# Side-chain replacements in a minibinder against a Streptomyces EVE domain-containing protein

The surface covered by this binder lay toward the C-terminal end of the target sequence, which comes from an EVE domain-containing protein of Streptomyces. It was mostly loop, with exposed aliphatic and aromatic side chains among polar ones, bordered by a stretch of helix.

Target sequence: MRAFIACIKATRRSNWDICKNNDIWGVPGASNNAKKAAGMVQAGDVVFIWFANGSSRDGGLRAKIQASAAASVASEAPWPDADRYSHTFPMKVVRDLGICVPDRFPGNKASEVFRVKNIWLNWGFWHIQDEGVVENLEQCFPEG

Starting binder, 73 residues: SKLTEEESAKAKLLMEILLRLADRQFKRRVREALEKYKGKDEKKVRREIEEAEKDYPKSVAGVIKEYLEEMAQ

Structure prediction before any mutation:
């Protein structure tokens, strides 16, 4: 089982509800790294959903989803900017927290909460190879 | 103003998650300080542990306070 991280930018928050209602996730096509990671997705793989904050507020970990099947090249998608996504995969929401858990505690720059990489928190799709990072993210979903 | 039942449940969930994460982080910082400096620079071991102790309450309280302030807007 592999773990991935994906983010939704503030300007695209409505796409999260669309994804949940249609049991589907879209991988951005502009990134070769995201396309490579999409090719690795198999049924049972987990994806951590990050809400990237477009304001001065920190973004945060919002949800955990699980792929229901491998990703395929996107031919149609239910959200308005469907042509931006090169791949889609069916998924189930394991848990939507309803809140965002930040990566850094306020006033504590020496200590990252999850130790996720800043590059992963841009609009994209990234394979998480560090088991410690996966374990940190899983603390938000104890009965996953 | 008073928190709704939903807002209270979300604050409780956030507090529980942050406590788990803070405990893991504190233990990790202590372990890393011991691995790196024990037997080499004992003053630095003590300093790193003291900083981890100071950061723990500030880390949790700060995030919870900020969350509650957002809910009260």
């Amino acid at each position: 089982m592999r773990a991935f991280i994906a983010c939704i930018k503030a300007t695209r928050r409505s796409n999260w509800d669309i994804c949940k209602n249609n049991d589907i996730w879209g991988v951005p096509g502009a990134s070769n790294n995201a396309k490579k990671a999409a090719g690795m997705v198999q049924a049972g793989d987990v994806v951590f959903i990050w809400f990237a904050n477009g304001s001065s507020r920190d973004g945060g970990l919002r949800a955990k989803i699980q792929a229901s099947a491998a990703a395929s090249v996107a031919s149609e998608a239910p959200w308005p900017d469907a042509d931006r996504y090169s791949h889609t995969f069916p998924m189930k929401v394991v848990r939507d927290l309803g809140i965002c858990v930040p990566d850094r505690f306020p006033g504590n720059k020496a200590s990252e909460v999850f130790r996720v990489k800043n590059i992963w928190l841009n609009w994209g799709f990234w394979h998480i190879q560090d088991e410690g990072v996966v374990e940190n993210l899983e603390q938000c979903f104890p009965e996953g | 103003s008073k928190l709704t039942e939903e807002e209270s449940a979300k604050a409780k969930l956030l507090m529980e998650i942050l406590l788990r994460l803070a405990d893991r982080q504190f233990k990790r910082r202590v372990r890393e300080a011991l691995e790196k400096y024990k037997g080499k620079d004992e003053k630095k071991v003590r300093r790193e542990i003291e900083e981890a102790e100071k950061d723990y309450p500030k880390s949790v309280a700060g995030v919870i306070k900020e969350y509650l302030e957002e809910m009260a807007q």

The binder's first helix made most of the contacts. Its K10, L13, L14 and I17 covered a hydrophobic patch formed by target L97, I99, V101 and C140, while its L21 sat against target V113, F114 and Q139. The second helix lay along the target loop carrying P102, F105 and P106.

All structures and outcomes here were computed, with each effect inferred from a predicted interface rather than measured. Each mutant was compared with the current lead, the best design up to that point.

## Mutant 1: E70R

Binder E70, on the second helix, formed a salt bridge with target R57. Reversing its charge with E70R rendered the binder neither more nor less potent in the prediction. The arginine found no lasting partner on the target, which suggested that the bridge had been worth little. The starting design remained the lead.

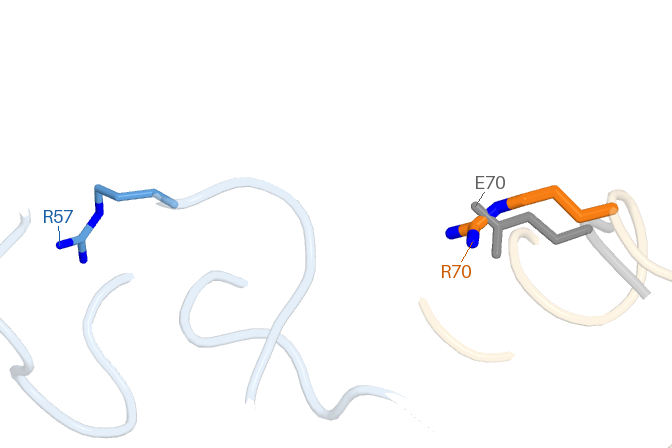
E70R beside target R57, with the old side chain in gray, the new one in orange and the target's residues in blue. The close-ups each come from a single predicted structure, whose polar contacts are dashed; the text follows the consensus of the predictions, so the two can differ.

## Mutant 2: A22M

On the first helix, A22 only grazed target F105. With A22M in place, the binder was expected to bind much as before, and alanine was retained. Methionine did settle against the ring, while binder E70 lost its salt bridge, but extra coverage of F105 from here apparently brought no net benefit.

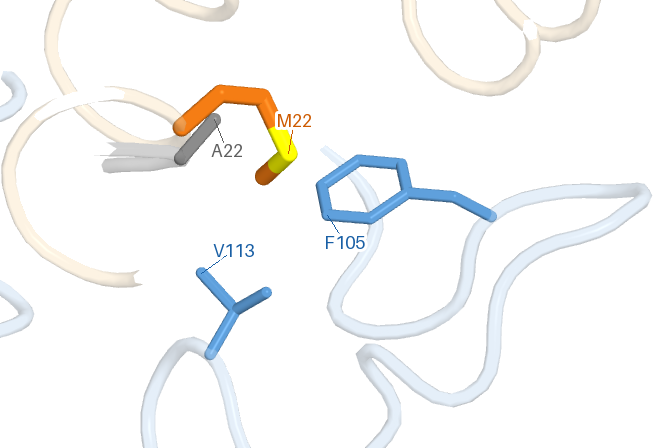
A22M with target F105 and V113.

## Mutant 3: R24Q

R24Q replaced a first-helix arginine that lay against target E135 and Q139, forming a salt bridge to E135 and a hydrogen bond to N136. As a variant of the current lead, it was predicted to be a far stronger binder, and it became the new lead.

Glutamine kept only the Q139 contact. Elsewhere, binder L18 and E66 reached target P106 and binder K58 met N108, while the binder's R20, V63 and Y67 drew away from P142, F105 and I99, respectively. Removing the long, charged side chain may have let the helices seat better, outweighing the lost polar bonds.

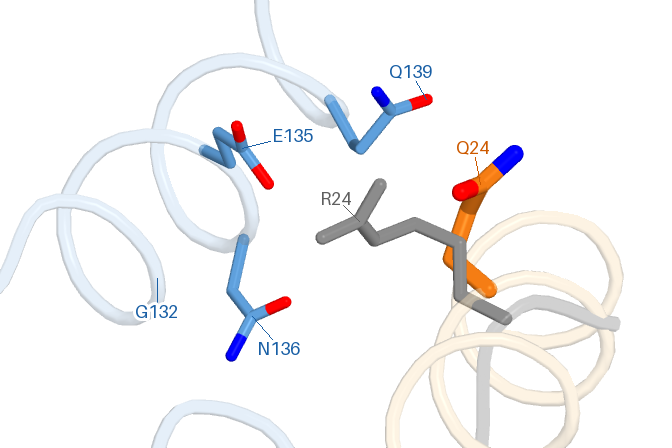
R24Q with target E135, N136 and Q139.

## Mutant 4: Q25L

In the current lead, the neighbouring Q25 hydrogen-bonded to target S111 and the backbone of E112. The Q25L mutant was predicted to bind less avidly and was set aside. Leucine leaned on target F105 but could make neither bond, and binder L18 lost touch with P106. A purely hydrophobic side chain may have been a poor match for this polar stretch of loop, despite new contacts by binder L21 and R28.

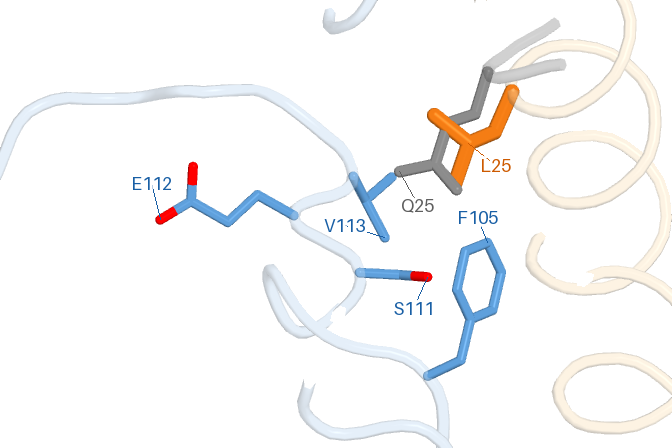
Q25L with target F105, S111, E112 and V113.

## Mutant 5: Q24H

Q24H put a ring in place of the glutamine that rested on target Q139. Predicted binding was severely impaired, so the lead kept glutamine.

Histidine held on to Q139 and added a hydrogen bond to target N136, so the local contacts did not explain the drop. Farther off, amid a few gains, binder L18 lost target P106, L21 lost F105 and Q25 lost S111. In this sequence, accommodating the ring perhaps compromised the fit along the rest of the helix.

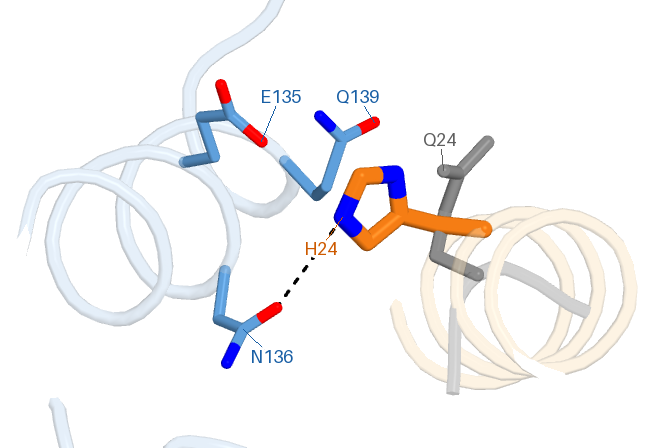
Q24H with target E135, N136 and Q139.

## Mutant 6: L18Q

L18, on the first helix, nestled against target P102, F105 and P106. The replacement L18Q made the binder more potent in the model and was carried forward alongside Q24.

Glutamine touched only F105, and binder Q25 gave up its bond to S111. However, binder R20 reached target P142, L21 reached C140, and R28 bonded to the backbone of V113. A flexible polar side chain may have fitted beside the loop more easily than a branched hydrophobic one, letting the helix close in elsewhere.

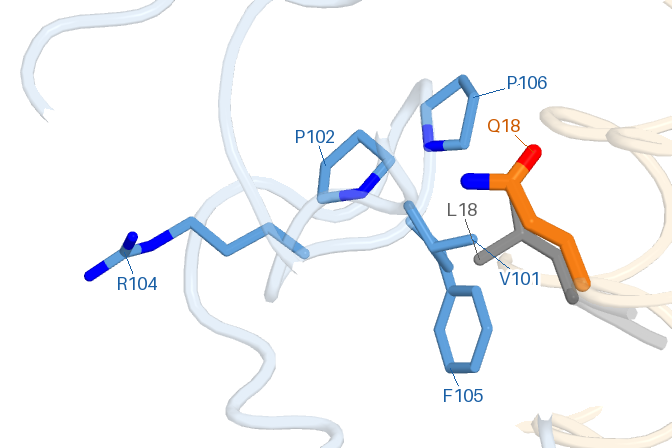
L18Q with target V101, P102, R104, F105 and P106.

## Mutant 7: D55R

D55, on the second helix, made only glancing contact with target N108. With D55R in place, the binder was expected to bind far worse, and the replacement was dropped. No reliable binding arrangement emerged, so there were no new contacts to interpret. Arginine's bulk or positive charge could have been responsible.

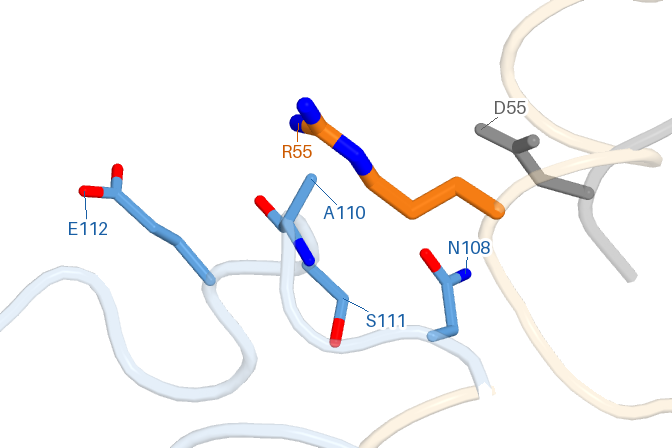
D55R superimposed on the earlier design's pose, with target N108, A110, S111 and E112.

## Mutant 8: D55N

D55N exchanged the same aspartate, at the fringe of target N108, for its neutral amide. This variant of the current lead was modelled as an equally effective binder and was not adopted. Asparagine hydrogen-bonded to N108 without evident benefit. The negative charge thus seemed dispensable, which pointed to something arginine had introduced as the cause of the previous result.

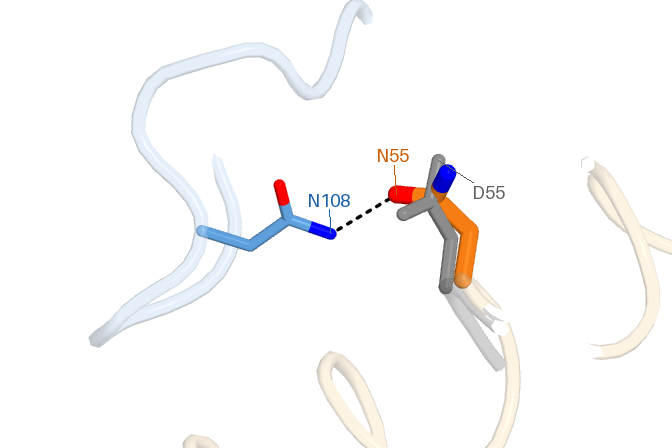
D55N with target N108.

## Mutant 9: Q24H

Q24H was now made in the lead carrying Q18, where Q24 still touched only target Q139. The mutant was predicted to bind more avidly than the current lead and took its place.

Histidine lay against target E135, N136 and Q139 and hydrogen-bonded to N136, and the only loss elsewhere was between binder V63 and target F105. The same replacement had been strongly unfavourable in mutant 5, which differed only in having L18. Glutamine at 18 plausibly gave the helix enough freedom to seat the ring without disturbing its other contacts.

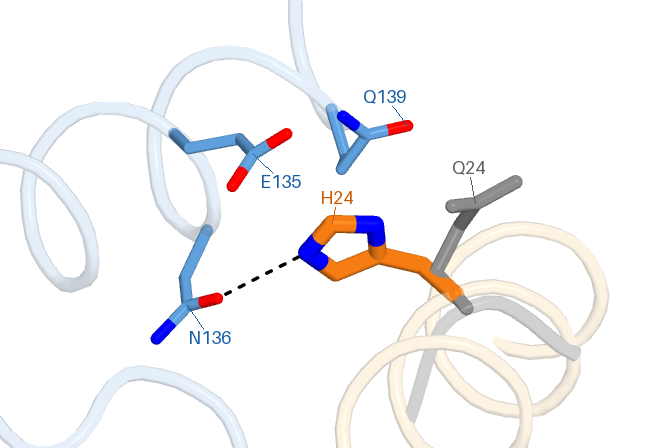
Q24H with target E135, N136 and Q139.

## Mutant 10: Q18I

Q18I placed a β-branched hydrophobic residue where glutamine touched target F105. Computed binding was greatly impaired, and Q18 stayed.

Isoleucine also contacted F105, but binder L14 lost target V101 and R28 no longer lay against N136, while L13 gained L97. These shifts were modest for so large an effect. Still, both leucine and isoleucine had now fared worse than glutamine, consistent with branched hydrophobic side chains fitting awkwardly here.

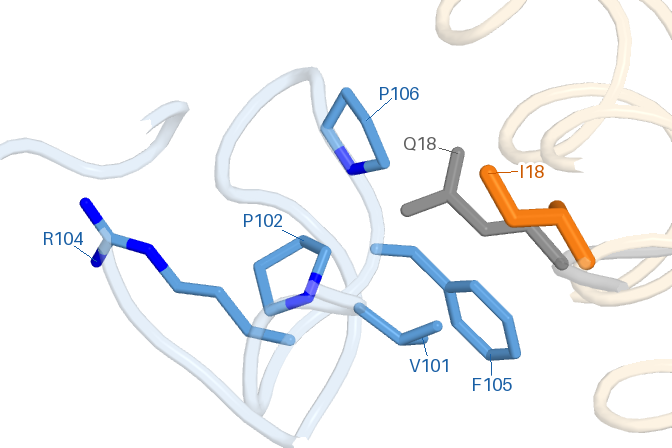
Q18I with target V101, P102, R104, F105 and P106.

## Mutant 11: G62M

G62, on the second helix, scarcely reached target P106. G62M left the binder's predicted potency about where it was, and the lead kept glycine. Methionine rested on the proline, but binder Q18 lost F105 and Q25 lost its bond to the E112 backbone, so gains and losses may have cancelled.

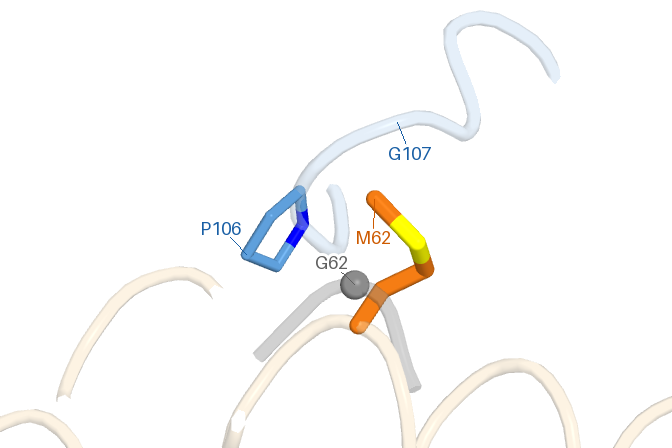
G62M with target P106 and G107.

## Mutant 12: H24Y

Binder H24 spanned target E135, N136 and Q139, with a hydrogen bond to N136. With H24Y in place, the binder was expected to bind about equally well, and histidine stayed. Tyrosine reproduced all of those interactions, and binder V63 regained target F105. With Q18 present, either hydrogen-bonding ring seemed to serve.

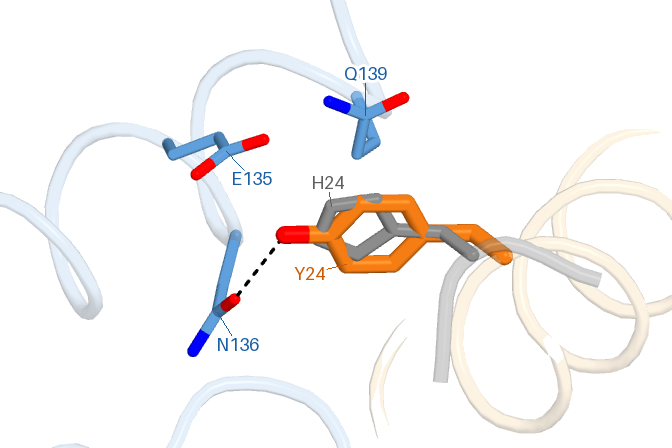
H24Y with target E135, N136 and Q139.

## Mutant 13: Q25T

Q25T shortened the glutamine that bonded to the backbone of target E112. Relative to the current lead, this was computed to be a comparable binder, and it was not kept.

Threonine lost the bond and touched target F105, which binder Q18 released. The E112 bond therefore looked dispensable in this lead. Threonine's small size and polarity might explain why it was tolerated when leucine was not, although the two were tested in different backgrounds.

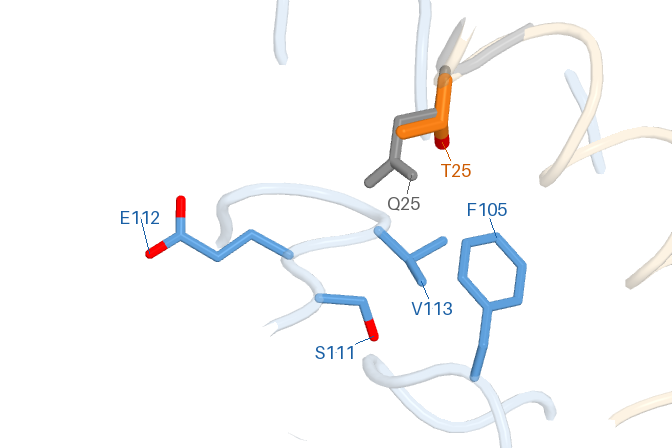
Q25T with target F105, S111, E112 and V113.

## Mutant 14: H24L

H24L removed the ring that covered target E135, N136 and Q139 and bonded to N136. The mutant was predicted to bind less avidly than the current lead, which stood. Leucine touched only Q139, and binder R28 also ceased to lie against N136. Set beside the tyrosine result, this suggested that engaging N136 mattered in the Q18 background.

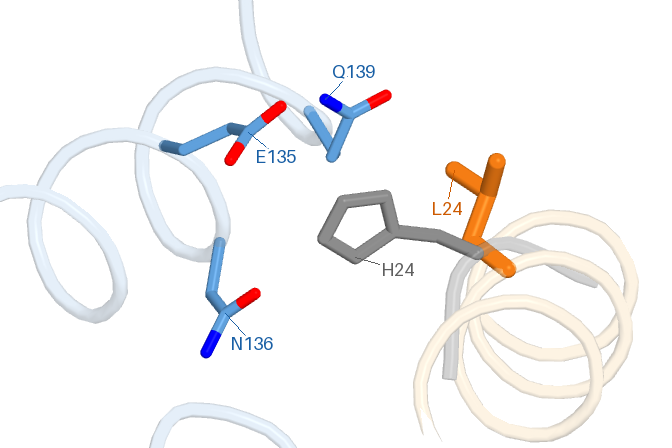
H24L with target E135, N136 and Q139.

## Mutant 15: L14I

L14I substituted an isomer for the first-helix leucine lying on target I99 and V101. Modelled binding was essentially unchanged, and leucine was retained. Isoleucine held I99 but not V101, so this part of the hydrophobic patch appeared to tolerate a small change of shape.

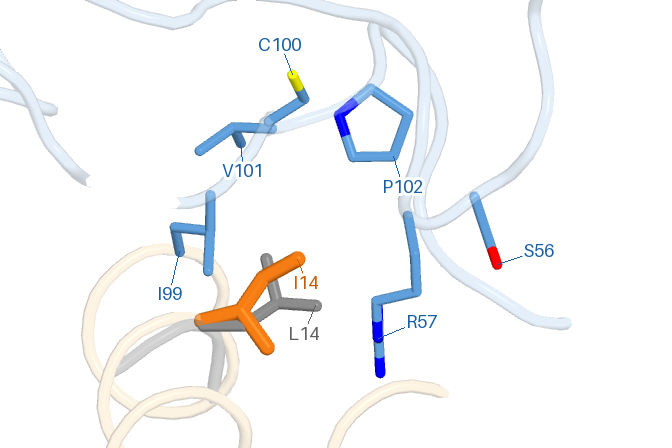
L14I with target residues including I99, C100, V101 and P102.

## Mutant 16: V63I

In the current lead, V63 on the second helix touched target P106. V63I made the binder neither more nor less potent by prediction, so valine stayed. The larger side chain reached F105 as well as P106, but, as with A22M, more contact with that ring seemed to add little.

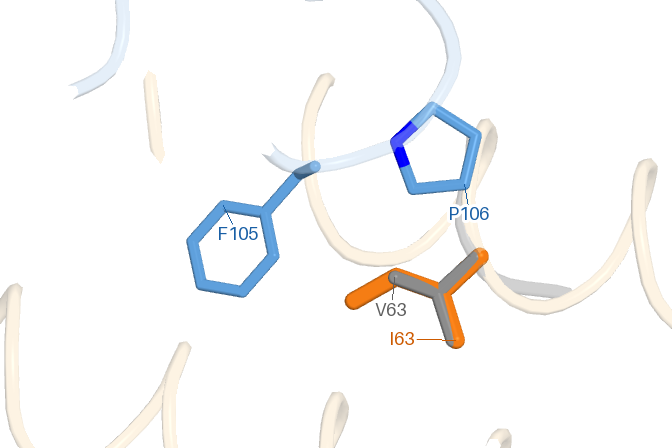
V63I with target F105 and P106.

## Mutant 17: L13M

L13, on the first helix, rested against target I99. With L13M in place, expected binding was about the same, and the lead did not change. Methionine made the same contact, presumably because either hydrophobic side chain could cover I99 adequately.

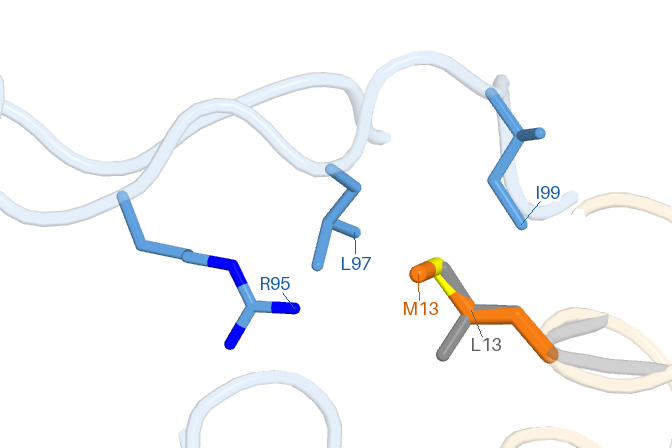
L13M with target R95, L97 and I99.

## The best design and what the target wants

The best design of the series was mutant 9, which differed from the start by L18Q and R24H. It was predicted to bind far better than the starting design, and its interface was modelled with confidence.

Final binder: SKLTEEESAKAKLLMEIQLRLADHQFKRRVREALEKYKGKDEKKVRREIEEAEKDYPKSVAGVIKEYLEEMAQ

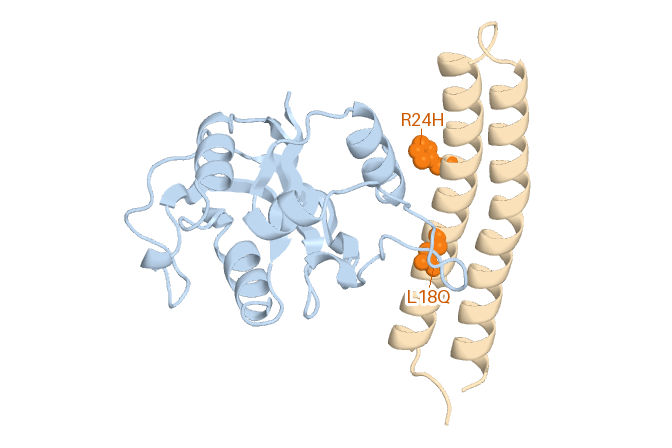
The final complex, with the target in pale blue, the binder in pale orange and the side chains that differ from the start as orange spheres.

The favoured interface rested on a hydrophobic stripe along the first helix. Binder L13, L14 and I17, helped by K10, covered the patch around target I99 and V101, and L21 lay among F105, V113, F114, Q139 and C140. Binder R20, Q25 and R28 bonded to the target backbone, and E32 paired with target R115. From the second helix, S59, V63 and E66 met the loop bearing target F105, P106 and N108. Many of these positions were never varied, so their importance was inferred from contacts alone.

The clearest predicted preferences were at binder positions 18 and 24, which were best judged together. At 18 the predictions favoured glutamine over leucine or isoleucine. With Q18 present, they favoured a hydrogen-bonding ring at 24, histidine or tyrosine, directed at target N136. With L18, glutamine at 24 did far better than either histidine or arginine.

The predictions disfavoured leucine at 24 or 25 and arginine at 55, while accepting threonine at 25, asparagine at 55 and conservative hydrophobic replacements at 13, 14 and 63. They gave no reward for added bulk at 22 or 62 and no penalty for losing the salt bridge at 70. Overall, they favoured a hydrophobic stripe flanked by mutually compatible polar side chains, and an extra contact alone was a poor guide to improvement.